Biochemist: Which surface of the bacterial RimI-like acetylase does this minibinder cover?

Structural biologist: A helix and the loop after it, plus neighboring strands and a loop near the C-terminus. All structures and binding outcomes here come from prediction, not measurement.

Biochemist: The target sequence is MLLSRQATENDIDPLVALVTSAYRGDASREGWTTEAHLLEGQRIDADLLTADLDNPHGLVLVWVDQEATGEGAADAIVACCNLVRKPDGVAYFGMFAVSPGRQGAGLGKQILAEAERVAREEWSASALEITVLEPRSELLAFYDRRGFKATGSFVPFPYGDPRFGEPLRDDLRMVVMRKAL

The binder starts as KKERYDELLEEAKRLMAENPNYQYDFIMLSAFIHAAKNGRLSRAAKYYELAKESDNEDIREILEEVLEIEAE

Here is the predicted structure of the unmutated complex.
Amino acid sequence: MLLSRQATENDIDPLVALVTSAYRGDASREGWTTEAHLLEGQRIDADLLTADLDNPHGLVLVWVDQEATGEGAADAIVACCNLVRKPDGVAYFGMFAVSPGRQGAGLGKQILAEAERVAREEWSASALEITVLEPRSELLAFYDRRGFKATGSFVPFPYGDPRFGEPLRDDLRMVVMRKAL
Amino acid sequence: KKERYDELLEEAKRLMAENPNYQYDFIMLSAFIHAAKNGRLSRAAKYYELAKESDNEDIREILEEVLEIEAE
């Protein structure tokens, strides 16, 4: 059984590991959300994640598997996301990660639905916004099936900033997508 | 004094939406303003050092405004 809760500072190290495992390196290649073919290195570090927790306009959610047995860890965090309030009733949805071993079982759909509920019901948001690296066609299709539509806008990838990893291509950009809530 | 911090937090949120390629920089700035507002000096110093590395001039201007409030 999976329960969601707000992240705390004790979740920082597990969350850095989770997010990296979902997007980068060899572990991510076992899931469908990998971007290891586009970028190397870290996806987020502890300082950036701590700032997400301390952002008064943001909320970091984690999903915990209460039936994770055989581990000594207090928290079996299998997924996370970040919601950030924007002007004009927009909520940004990001840092969406599902453990590679848990992908393909509908968990991503459940997490997105809960994030939509929080944005709509707790923040009175009228739209949910995301950005997706343009070459990630599977992730674009996932969001399209969930009612997101490309806005026609793009965000450049921050080349030269090691906080976001080492790009393997020189043509990366992110598609902006929105869903009416 | 707290009202001035809240005004800067709202400005940071607006600027973040206008500058999506600087989103994490503005998140760091917002964390700084919030820590300063609440007297969390160690956290504020850490976020200041991180936010000042941005090449965004709006971030640098807001950092200076917070320091001016702190100096009063």

That is our template until a mutation improves it. The first trial is H34N, in binder helix 2, where histidine rests on target P56.

Structural biologist: It is expected to enhance affinity, so it stays. Asparagine keeps P56 and hydrogen-bonds to the target's D54 backbone, which probably helps.

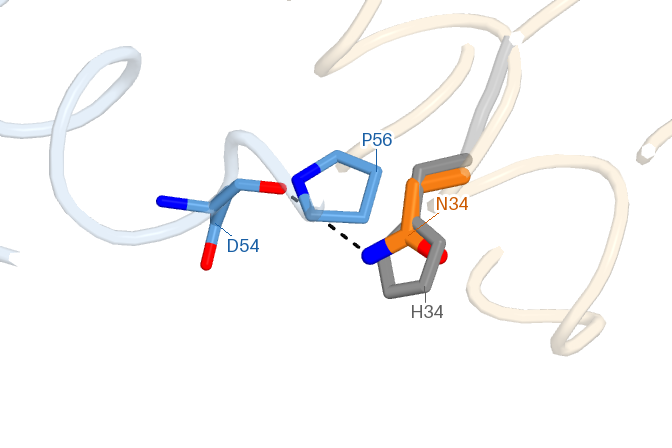
H34N beside D54 and P56, with the old side chain gray, the new one orange and target residues blue. Dashes in these pictures mark polar contacts in a single prediction; only those that persist from model to model count as bonds in the text.

Biochemist: What about Y24H? That helix 2 tyrosine touches target L48 and F164.

Structural biologist: Enhanced affinity is expected, and H24 joins the template. The smaller ring keeps only F164, so the contacts don't explain the gain.

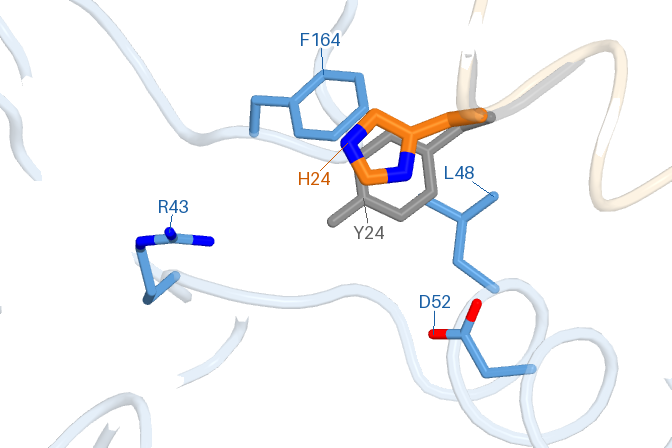
Y24H near target L48 and F164.

Biochemist: And M28F, where methionine lies against target L48 and A51?

Structural biologist: That is expected to reduce affinity. Phenylalanine adds target D47 and R163, but contacts with V84, Y92 and N55 disappear elsewhere. The rigid ring may displace the binder.

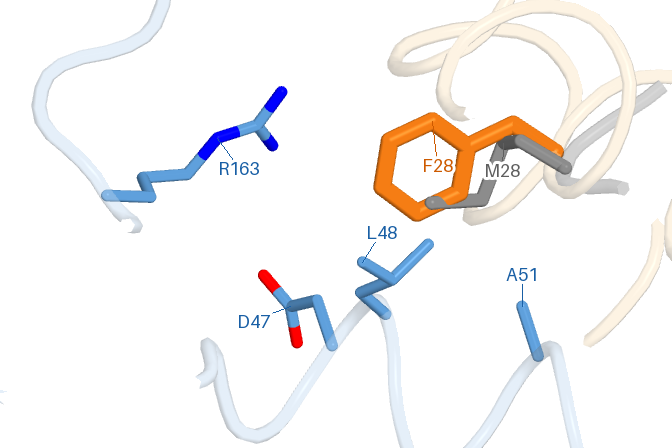
M28F with target D47, L48, A51 and R163.

Biochemist: One turn along, A31 meets target A51 and D54. What does A31V do?

Structural biologist: Expected affinity falls sharply, and no reliable complex emerges. The helices probably sit too close for a branched side chain.

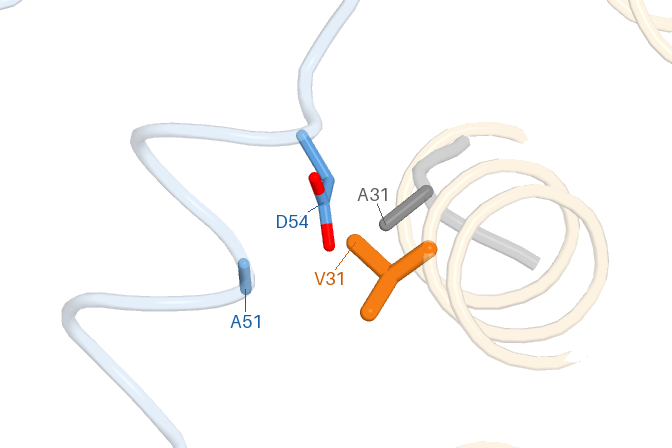
A31V facing target A51 and D54.

Biochemist: In helix 1, L9 touches target P56 and M16 touches V84. Suppose we combine L9F and M16R?

Structural biologist: The pair is expected to reduce affinity greatly, leaving the binder's placement uncertain. Either added bulk or charge at a nonpolar contact could be responsible.

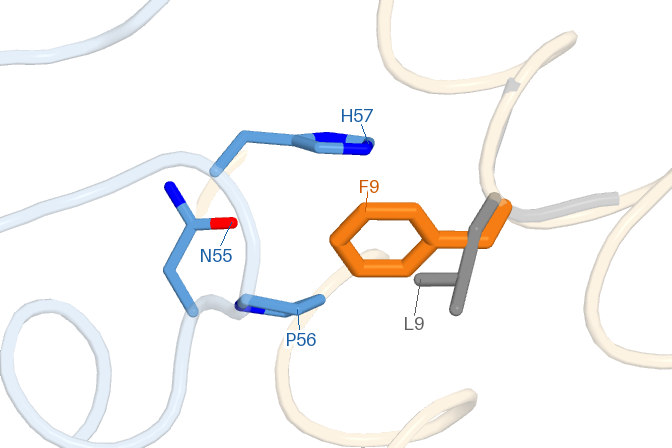
L9F, overlaid on the template's pose, near target N55, P56 and H57.

Biochemist: How about M16W at that V84 contact, with A35S, where alanine has no consistent partner?

Structural biologist: A large reduction in affinity is expected. Tryptophan spreads onto target K86 and Y92, while serine grazes D54. Crowding is plausible, but neither mutation is isolated.

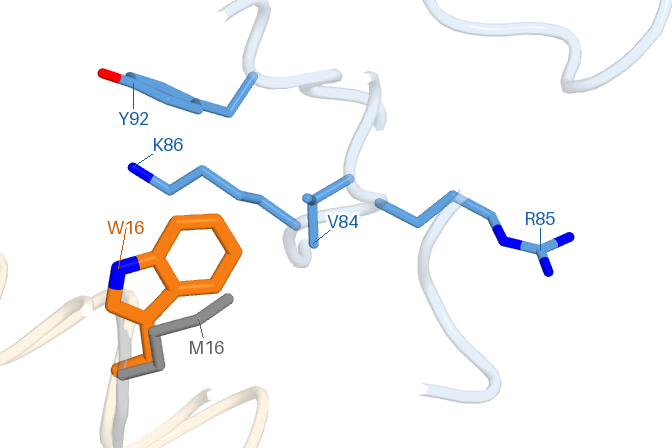
M16W among target V84, K86 and Y92.

Biochemist: Consider K13N with N34K. K13 lies along target H57, R85 and K86; N34 holds the D54 backbone and P56.

Structural biologist: Together they are expected to reduce affinity severely. K34 preserves those contacts, while N13 reaches only H57, and binder A31 and R40 lose target D54. Shortening residue 13 may hurt, though the effects cannot be separated.

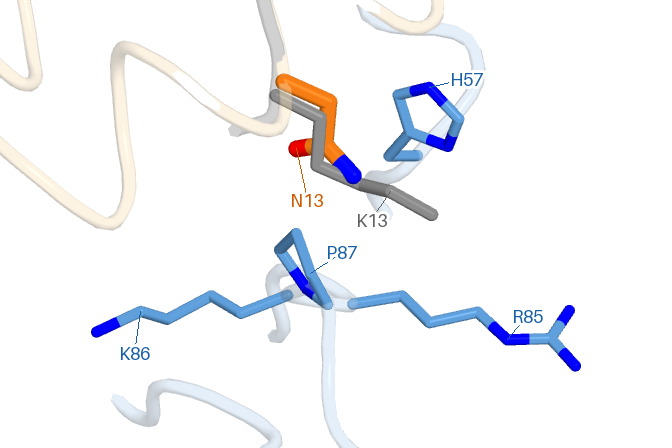
K13N beside target H57, R85 and K86.

Biochemist: In helix 3, Y47 packs against target A51 and D54, hydrogen-bonding to D54 and the T50 backbone. What of Y47H?

Structural biologist: Affinity is expected to drop steeply, with no dependable binding geometry. Histidine likely cannot reach where the tyrosine hydroxyl does.

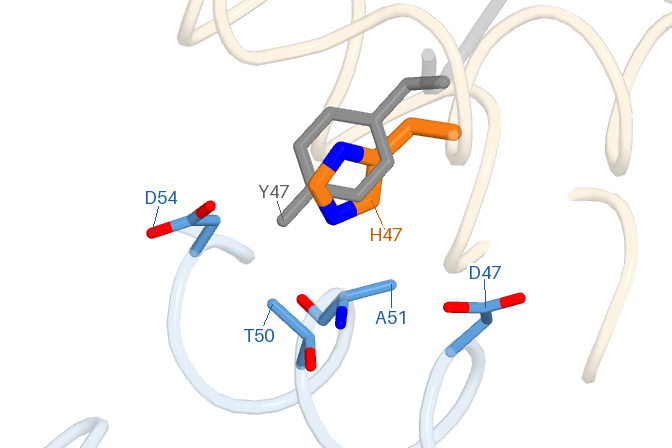
Y47H, overlaid on the template's pose, near target T50, A51 and D54.

Biochemist: And A17Y, where helix 1 meets target P87?

Structural biologist: Expect greatly reduced affinity. Tyrosine adds target K86, but binder M16, Q23 and A31 lose V84, Y92 and D54, respectively. The ring may wedge the surfaces apart.

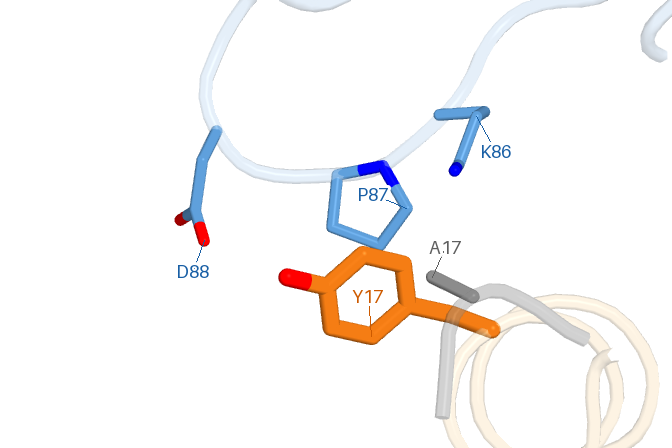
A17Y against target K86 and P87.

Biochemist: L50, in helix 3, leans on target D47. How does L50Y fare?

Structural biologist: It is expected to reduce affinity substantially. Tyrosine gains a hydrogen bond to D47, while binder I27 loses target N55. Perhaps accommodating the ring costs more than the bond returns.

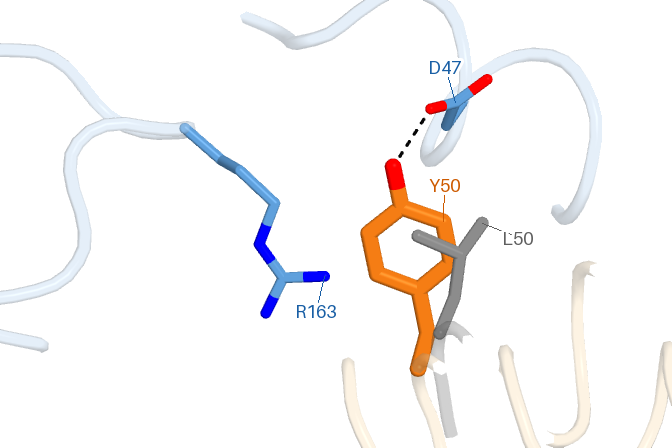
L50Y near target D47 and R163.

Biochemist: What happens with Q23R, whose helix 2 glutamine touches target Y92?

Structural biologist: It is expected to enhance affinity and enters the template. Arginine still lies against Y92. A cation may suit that aromatic ring and the nearby acidic target E129.

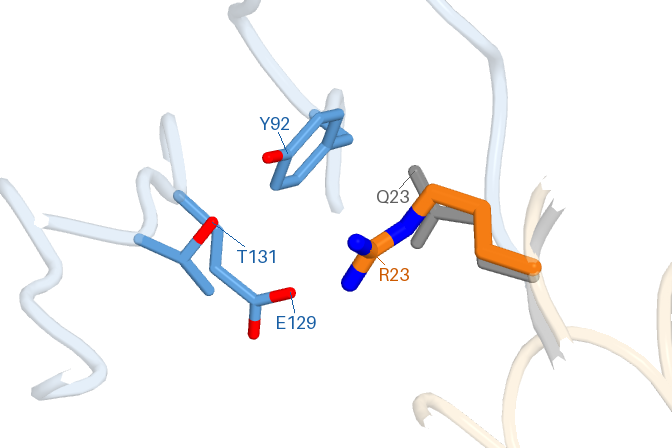
Q23R with target Y92, E129 and T131.

Biochemist: And K46R, where helix 3 forms a salt bridge with target D47?

Structural biologist: Expected affinity is essentially unchanged, so lysine stays. Arginine keeps the bridge, suggesting either positive side chain serves.

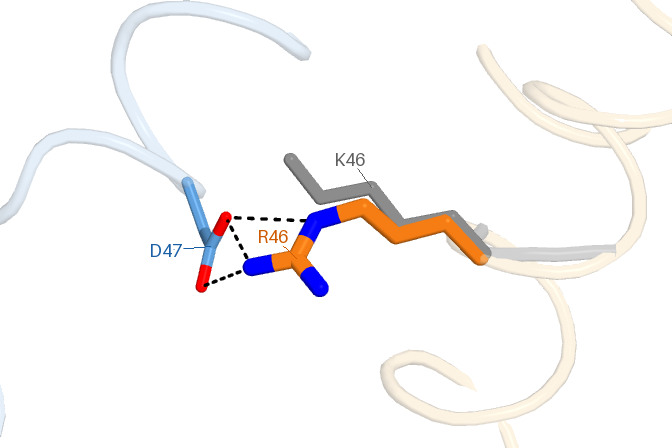
K46R beside target D47.

Biochemist: What about L50R, replacing the leucine against that same aspartate?

Structural biologist: Reduced affinity is expected. Arginine bridges to target D45 and D47 but approaches target R163, and binder E10 loses its hydrogen bond to H57. Repulsion between the arginines may outweigh the new bridges.

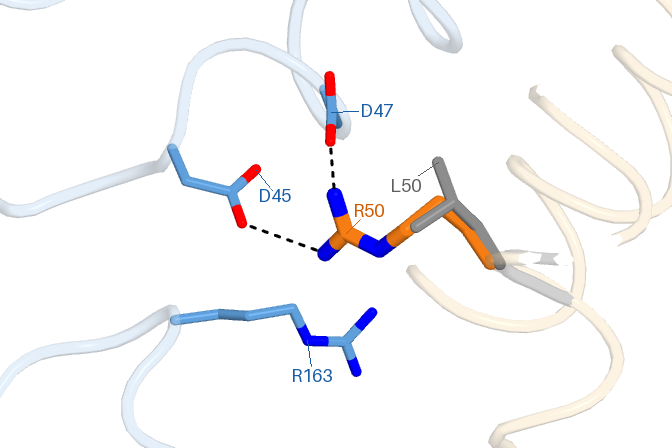
L50R among target D45, D47 and R163.

Biochemist: Take K13Y, at the lysine spanning target H57, R85 and K86.

Structural biologist: That is expected to reduce affinity markedly. Tyrosine adds target P87 and hydrogen bonds to the R85 and K86 backbone, yet binder E10, P20 and A31 lose their partners. A rigid ring may fit locally by shifting everything else.

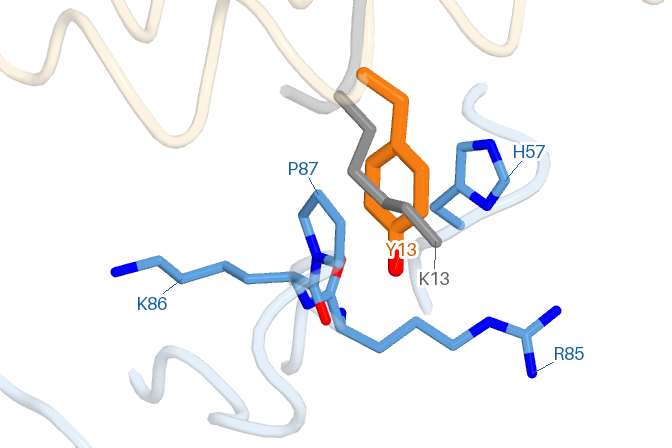
K13Y with target H57, R85, K86 and P87.

Biochemist: How about P20M with R43K? Binder P20, in a loop, touches target V155, while binder R43, in helix 3, bridges to E9 and D54.

Structural biologist: The combination is expected to enhance affinity, and both carry forward. Methionine extends to target K86 and Y92 while keeping V155; lysine retains the bridges and nestles against D54. Better packing could explain it, but neither earns the credit alone.

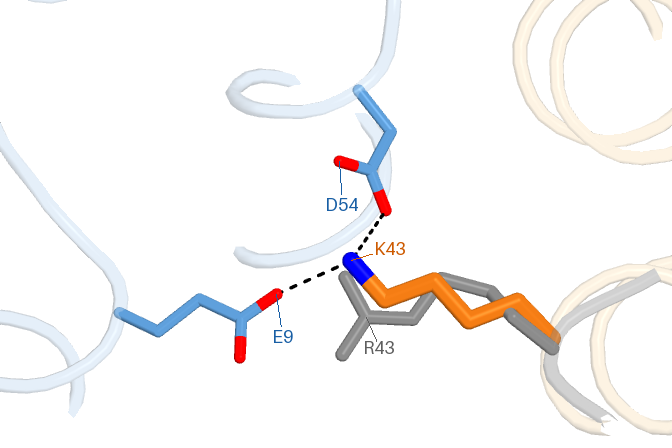
R43K beside target E9 and D54.

Biochemist: And M28A, trimming the methionine on target L48 and A51?

Structural biologist: Affinity is expected to stay about level, so M28 remains. Alanine only brushes A51, while binder L50 picks up target L48. This position seemingly tolerates shrinking better than an aromatic ring.

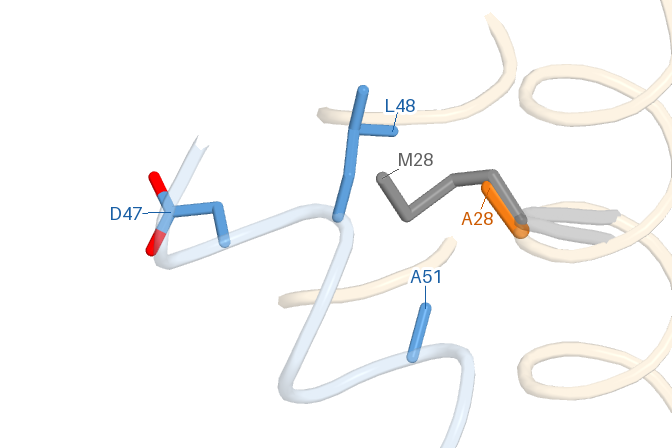
M28A near target L48 and A51.

Biochemist: What does K13R do at the contact with target H57, R85 and K86?

Structural biologist: Little change in affinity is expected, and the template keeps lysine. Arginine touches H57 and R85 and hydrogen-bonds to the K86 backbone. Unlike asparagine or tyrosine, it is long, flexible and positive, which may be what matters.

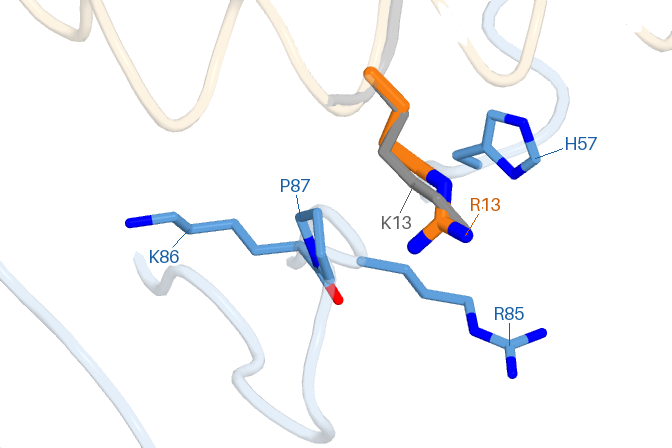
K13R along target H57, R85 and K86.

Biochemist: And L9Y with A31L, changing the contacts with target P56 and with A51 and D54?

Structural biologist: They are expected to reduce affinity drastically, and no credible arrangement is found. Given the valine result, crowding at 31 could suffice; the contribution of L9Y is unknown.

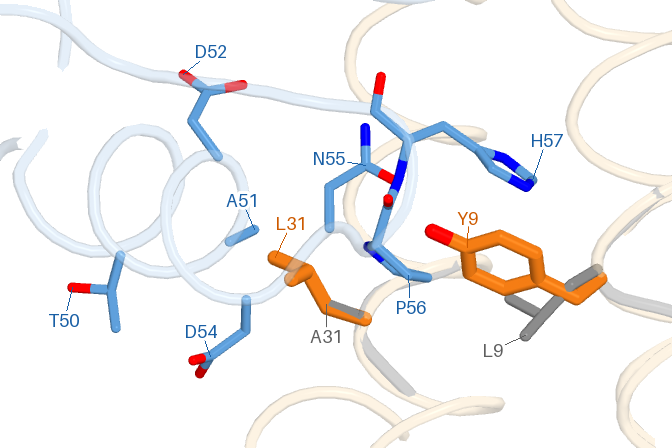
A31L and L9Y, overlaid on the template's pose, near target A51, D54 and P56.

Biochemist: Which design comes out best?

Structural biologist: The one carrying H34N, Y24H, Q23R, P20M and R43K. It is expected to enhance affinity greatly over the start, with a confidently modelled interface: KKERYDELLEEAKRLMAENMNYRHDFIMLSAFINAAKNGRLSKAAKYYELAKESDNEDIREILEEVLEIEAE

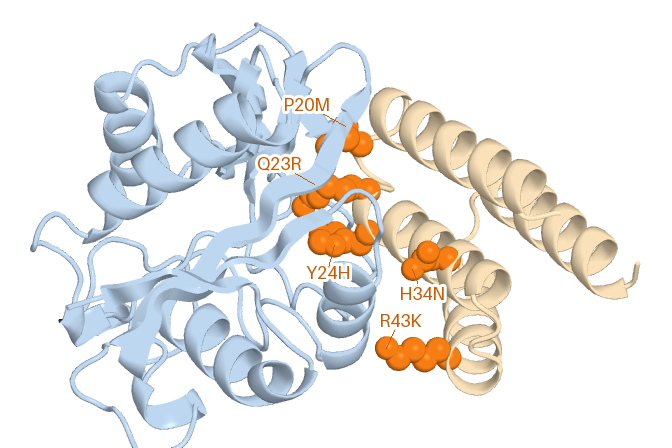
The final complex, with the target pale blue, the binder pale orange and mutated side chains as orange spheres.

Biochemist: So what does this target want from a binder?

Structural biologist: The predictions favor a close fit against its helix, with binder A31 staying small and Y47 reaching target T50 and D54. They favor asparagine at binder 34 for the D54 backbone, and positive residues at 43 and 46 for the target's acidic side chains. Across the strands and loops, they favor lysine or arginine at binder 13, arginine at 23, histidine at 24 and alanine at 17, with methionine at 20 supported only alongside K43. L9 and M16 are reasonable to keep, though neither was changed alone.

Avoid enlarging binder 31, shortening 47, placing aromatic rings at 13, 17, 28 or 50, or putting arginine at 50 near target R163. In these predictions, extra local contacts often come at the expense of the wider fit.